Changing a helical minibinder against a Victivallales nitroreductase

The target, a nitroreductase from Victivallales (possibly a single domain of it): MELYEAIQKRRTVRDFSTKHVPDDVLNRILEAGVKAPSHDHARDWHFVVLRDPKRIAEVLKHVNSGAEVQTDIINHWETATECQKSMYYDALPKQVKMLSQSRCLILPLFRGGTDLMAPRDISSLNSFASIWCLIQNILLAATAEGLSCALRIPIMNEEAYVLKTIHAPEGYRMPCYLAAGYSAPDARIIQQQDIPFSARLHAETW

The starting binder, 73 residues long: GEEDKRELKRLRKRLAVALRRVERKLAANPGNQLLQRQVAFLKTIIAGVDAAKTDGRIARMIRNSRLILKAFE

Folding the sequences together gives this model.
């Protein structure tokens, strides 16, 4: 698949088949991930990959559909577009299912600095920016392999629980859960609102 | 606190009424995917209200329930 085609086609899918994701396919998309740029070339990145349904259920113990509504992720509800509301209507009931259904749950890990949660300035977030470049590479490579992805950002005590459960060494952080799989035949694609790109581009000044 | 618990109970009743209203609309048009998603969403919200046990979770569910009810009442 050509690069720009993968960029155009990449969409979040929250309904997966149970078709097995082959290890060679998974390895190719993870290897694509680690080609991302890294601050100071540190590349202190790790993956914990879960395929066992019992292990996945254990890791997802504090992810439940009720817990999502205990967050401030819908802060903009009153001003949300119909496209944004439709995304929440689809996503909120599927948080556990979208992470477990494919039996391919990827936990990307990076070494976070001590000031990640209280940064002094934008430069103290460089390692966090680098892992998200890695994650975006995985999303594009998965699309090129004929896979779809869904992700969840951990809230409240979820990250601490998961890091302890997988025995992550001290200093590592988990920016998201990442599921990869084949789309279900009836998977729903939620429409995105178009971005008026010409109105977002500014020459020389705002 | 106890005032927040009482408020959340009142909001739960209003959410249940909203859910029944959307369910009636869905029964009249069972193929409507937006109504199907709205039913699943409201059920998820109510489950989150029922699961909220700490003061912080109760406060968040009060705020979220108020915002959501503006769209469904």
């Amino acid at each position: 698949m050509e690069l720009y085609e993968a960029i155009q086609k990449r969409r979040t899918v929250r309904d997966f088949s149970t078709k097995h994701v082959p290890d060679d396919v998974l390895n190719r998309i993870l290897e694509a991930g680690v080609k991302a740029p890294s601050h100071d070339h540190a590349r202190d990145w790790h993956f914990v990959v879960l395929r066992d349904p019992k292990r996945i259920a254990e890791v997802l113990k504090h992810v439940n559909s009720g817990a999502e509504v205990q967050t401030d992720i819908i802060n903009h509800w009153e001003t949300a577009t119909e496209c944004q509301k439709s995304m929440y209507y689809d996503a909120l009931p599927k948080q556990v299912k979208m992470l477990s259904q494919s039996r391919c749950l990827i936990l990307p890990l990076f070494r976070g600095g001590t000031d990640l949660m209280a940064p002094r300035d934008i430069s103290s977030l460089n390692s966090f920016a680098s892992i998200w470049c890695l994650i975006q590479n995985i999303l594009l490579a998965a699309t090129a392999e004929g896979l779809s992805c869904a992700l969840r950002i951990p809230i409240m005590n979820e990250e601490a629980y998961v890091l302890k459960t997988i025995h992550a060494p001290e200093g590592y952080r988990m920016p998201c859960y990442l599921a990869a799989g084949y789309s279900a035949p009836d998977a729903r694609i939620i429409q995105q609102q178009d971005i008026p790109f010409s109105a977002r581009l500014h020459a020389e000044t705002w | 606190g106890e005032e927040d618990k009482r408020e959340l109970k009142r909001l739960r009743k209003r959410l249940a009424v909203a859910l029944r209203r959307v369910e009636r609309k869905l029964a009249a048009n069972p193929g409507n995917q937006l109504l199907q998603r709205q039913v699943a969403f409201l059920k998820t919200i109510i489950a989150g209200v029922d699961a909220a046990k700490t003061d912080g979770r109760i406060a968040r569910m009060i705020r979220n329930s108020r915002l959501i009810l503006k769209a469904f009442e």

The site was a largely hydrophobic patch formed by target I73, I74, W77, Y88, Y89, L92 and P93, bordered by the G66–V69 loop and the polar E78, S86, D90 and R188. Helix 2 of the binder lay across target Y89, L92 and P93, while helix 3 ran past target I74, W77 and E78. All structures and binding effects described here were computed, not measured. Each round was built on and compared with the template, the best design up to that point.

Round 1, Q36A+R63K, ranked about level with the starting design, which remained the template. On helix 2, A36 gave up the glutamine's hydrogen bond to target R188; on helix 3, K63 bonded to target N75 just as the arginine had. The bond from position 36 therefore looked dispensable.

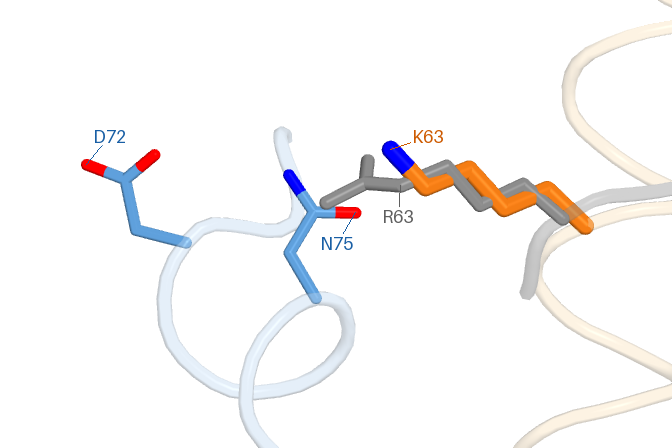
R63K beside target D72 and N75, with the old side chain in gray, the new one in orange and target residues in blue. Here and below, any dashes link polar atoms that lie close in one sampled model; some don't hold up in repeat predictions, and the text doesn't count them.

In round 2, T44K+R57M+R63N ranked lower. Binder T44 had rested against target L92, R57 had grazed target M156, and R63 had bonded to target N75. The variant could not be placed reliably. A lysine beside a hydrophobic patch was a plausible liability, but could not be separated from the other changes.

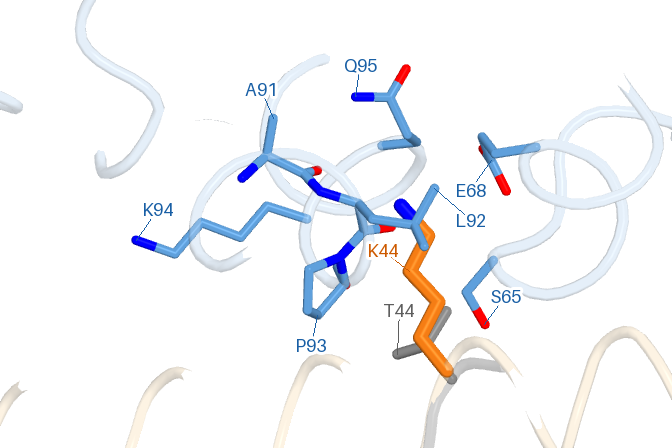
T44K laid onto the template's pose, near target L92, P93 and K94.

Round 3 introduced Q36Y+R37E+R60Y and came out behind in the prediction. Binder Q36 had bonded to target R188, R37 had lain along target Y89, D90 and I190, and R60 had only skimmed the surface. On charge alone, glutamate should have suited the neighborhood of target R188. With no trustworthy pose, the contacts left the loss unexplained.

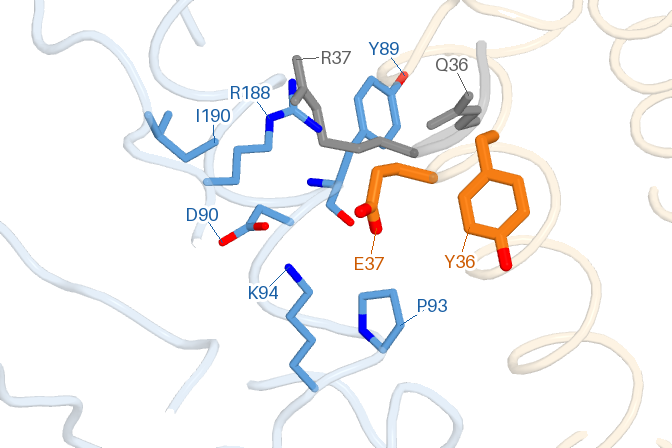
R37E and Q36Y near target Y89, D90, R188 and I190.

With L34W+K70N, round 4 ranked far worse. Binder L34 on helix 2 had leaned on target Y89, and K70 on helix 3 had formed a salt bridge with target E78. No dependable arrangement emerged. The bulky indole may have been hard to accommodate, though the lost charge could also have contributed.

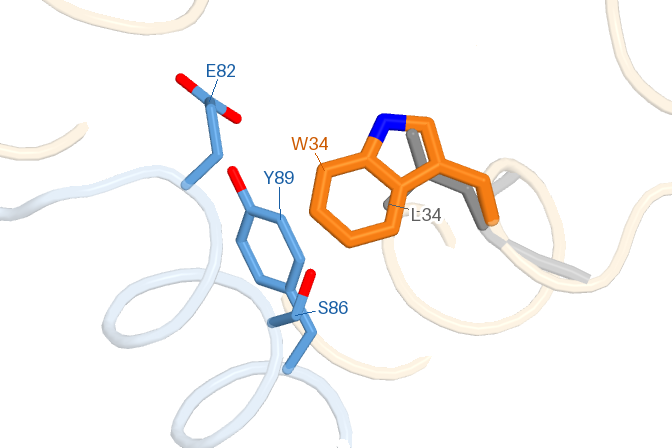
L34W superimposed on the template's pose, with target E82, S86 and Y89.

Round 5, F41I+R57F, ranked far lower. Binder F41 had reached from helix 2 into a cluster of target W77, Y88, Y89 and L92, whereas R57 had made only glancing contact. The variant's placement was uncertain. I suspected that a smaller, branched isoleucine could not fill the space of the ring, although that change was not tested alone.

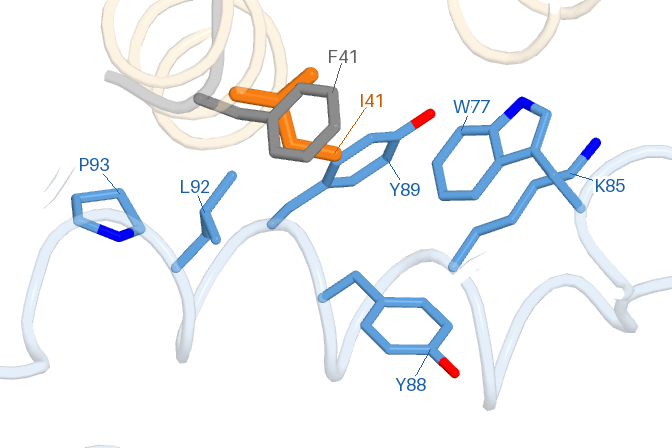
F41I laid onto the template's pose, among target W77, Y88, Y89 and L92.

In round 6, L34E+A40P ranked higher and became the template. Binder E34 kept the leucine's contact with target Y89 and also met target S86, forming a hydrogen bond. Binder P40 sat against target P93, as the alanine had. A carboxylate pairing with serine was the likelier source of the gain, but the proline may have shared in it.

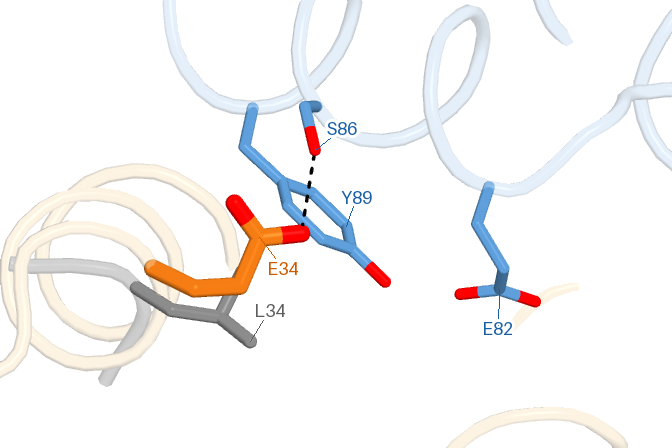
L34E with target E82, S86 and Y89.

Round 7 combined E34I+F41V+I68M and came out far behind. Isoleucine could not reproduce binder E34's hydrogen bond to target S86, valine removed the ring at 41, and methionine replaced binder I68, which by then touched target W77. No reliable pose was found, but the result fitted a need for a large side chain at 41.

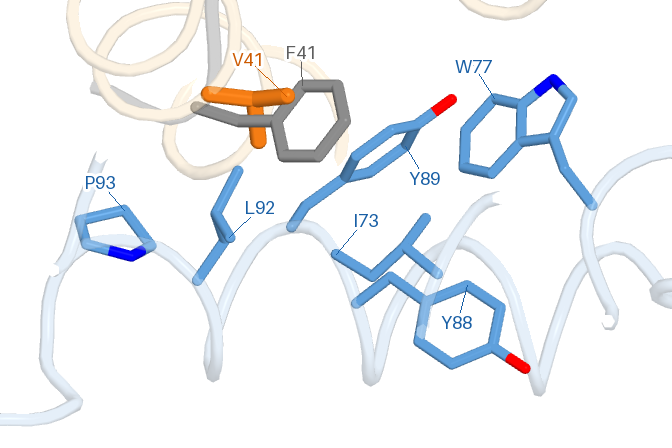
F41V overlaid on the template's pose, with target W77, Y88, Y89 and L92.

Q36K+R57Q, in round 8, left the ranking essentially unchanged and was not kept. Binder position 36 again lost its bond to target R188. On helix 3, Q57 traded the arginine's salt bridge with target E68 for a hydrogen bond and added contact with target A67, suggesting that a neutral polar group sufficed there.

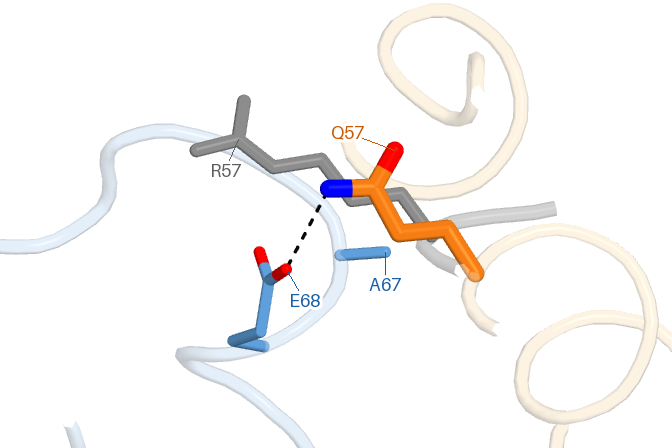
R57Q next to target A67 and E68.

Round 9, T44V+K70L, ranked about the same, so the template stood. Binder V44 lost a backbone hydrogen bond with target Q70 but touched target P93 as well as L92. Binder L70 gave up the salt bridge to target E78, while L67 gained contact with target W77. Either those polar links mattered little or the added packing offset them.

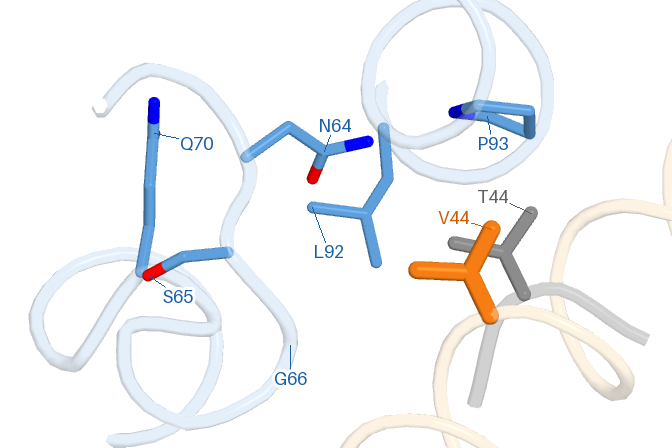
T44V near target Q70, L92 and P93.

In round 10, G48I+R60F ranked worse. Binder G48 on helix 2 had just brushed target G66, A67 and Q70; I48 made no consistent contact, and the binder shifted. Binder F60 met target T71 more closely than the arginine had. Added bulk facing the target loop may have displaced the helix, though either change could have been responsible.

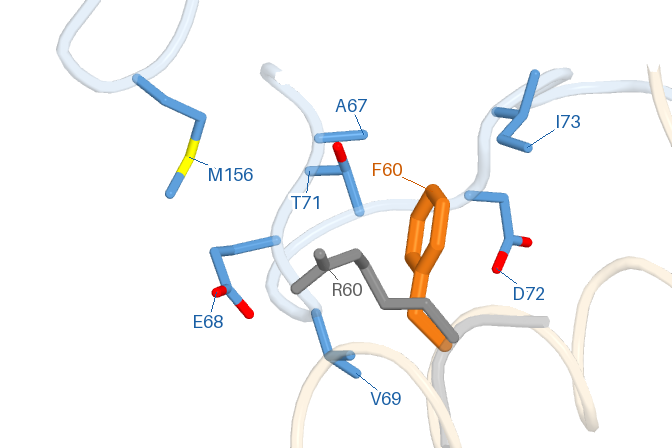
R60F with target V69, T71 and M156.

Round 11 brought R37S+T54D, which ranked far higher and was carried forward. Binder R37 had held its positive charge close to target R188. S37 hydrogen-bonded to that arginine instead and still touched target Y89, while binder E34 gained a salt bridge to target R188. Position 54, in a binder loop, had no lasting contact before or after. Replacing repulsion with attraction was the natural reading, although S37 was not isolated.

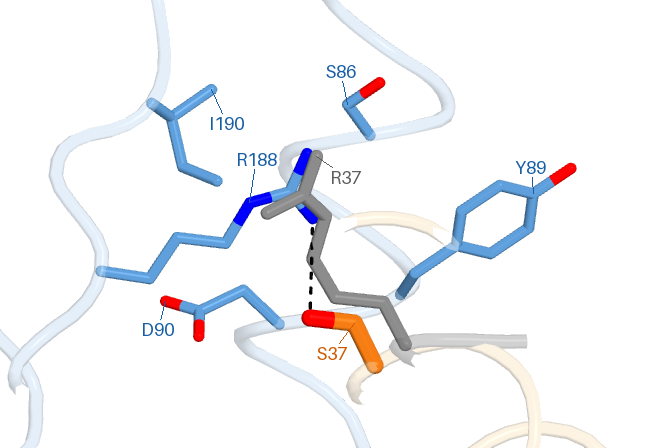
R37S among target S86, Y89, D90 and R188.

Round 12, E34M+V49I+F72H, fell far behind in the prediction. Binder M34 still lay against target S86 and Y89 but lost both the hydrogen bond and the salt bridge. Target R188 lost contact with binder Q33 and bonded to binder Q36. Binder H72 kept the phenylalanine's contact with target Y89 and added a hydrogen bond, while position 49 stayed off the interface. The missing carboxylate seemed the likeliest cause.

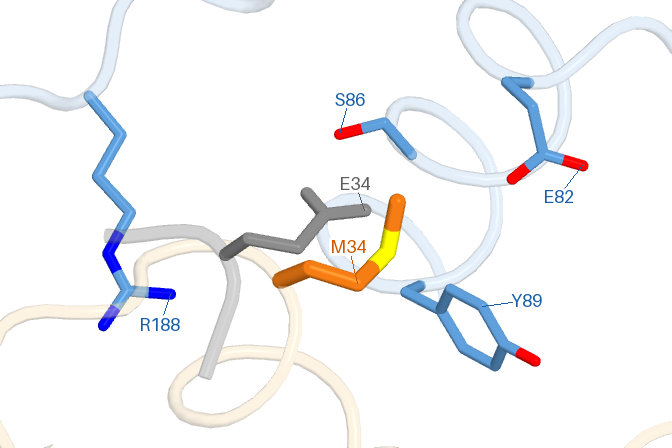
E34M with target S86, Y89 and R188.

With Q38Y+A47L+R60Y, round 13 ranked far lower. Binder Y38 stayed against target Y89, L47 newly reached target G66, and Y60 extended from target T71 to I74. Binder G48 also gained a backbone-to-backbone bond with target G66. However, binder E34 lost its bond to target S86 and its contact with target Y89, and binder Q33 left target R188. Those losses apparently outweighed the additions.

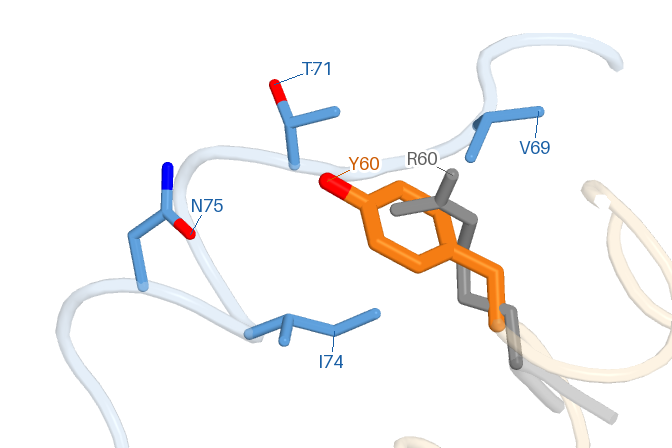
R60Y near target T71, I74 and N75.

In round 14, F41L+G48E ranked far worse. Leucine replaced the ring nestled among the target aromatics, and glutamate put bulk and charge where binder G48 had grazed target A67 and Q70. The complex had no convincing geometry. Either change could have hurt, but every variant lacking F41 had now fared this way.

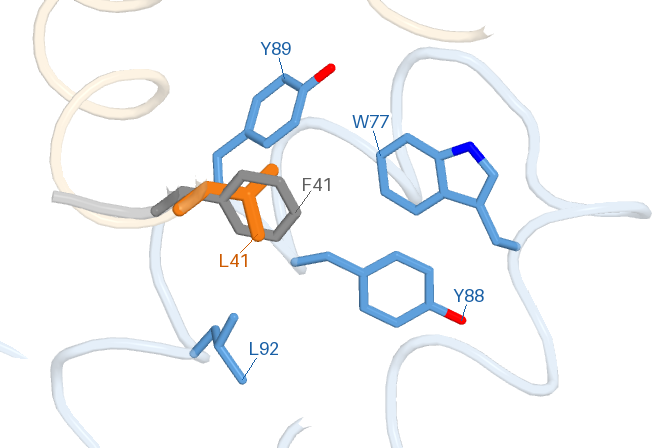
F41L placed on the template's pose, among target W77, Y88, Y89 and L92.

Round 15, K9R+R57Q+N64W, came out ahead and became the template. On helix 3, N64 had touched only target I74, whereas W64 spread over target V69, I73, I74 and W77; binder L67 also gained contact with W77. Binder Q57 exchanged the salt bridge to target E68 for contact with target A67, and position 9 on helix 1 stayed out of the interface. Since R57Q had appeared in a neutral round, the broad indole covering hydrophobic surface was the probable source of the gain.

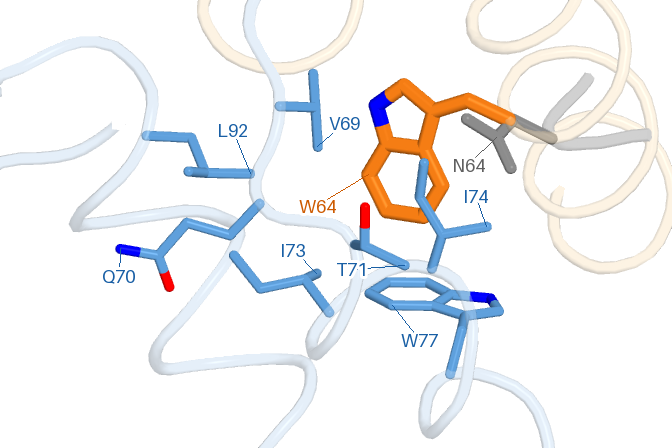
N64W with target V69, I73, I74 and W77.

That design was the best overall, carrying K9R+L34E+R37S+A40P+T54D+R57Q+N64W. It ranked far higher than the start, with a confidently predicted interface.

Its sequence: GEEDKRELRRLRKRLAVALRRVERKLAANPGNQELQSQVPFLKTIIAGVDAAKDDGQIARMIRWSRLILKAFE

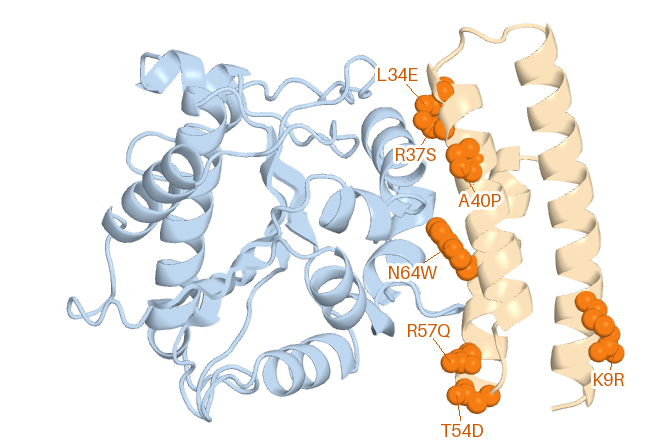
The final complex, with the target in pale blue, the binder in pale orange and side chains that differ from the start as orange spheres.

The predictions favored two aromatic anchors on the binder: F41 among target W77, Y88, Y89 and L92, and W64 over target V69, I73, I74 and W77, supported by binder P40, L67, I68 and F72. At the polar edge they favored an acid at binder 34 to engage target S86 and R188, with a small hydrogen-bonding residue at 37 in place of arginine. Binder positions 36, 57, 63 and 70 each accepted at least one substitution, and 44 accepted valine. The predictions went against designs with an aliphatic residue at 41, a hydrophobic replacement for E34, a large side chain at 48 or an aromatic at 60. Because changes always came in groups, each of these preferences remained an inference.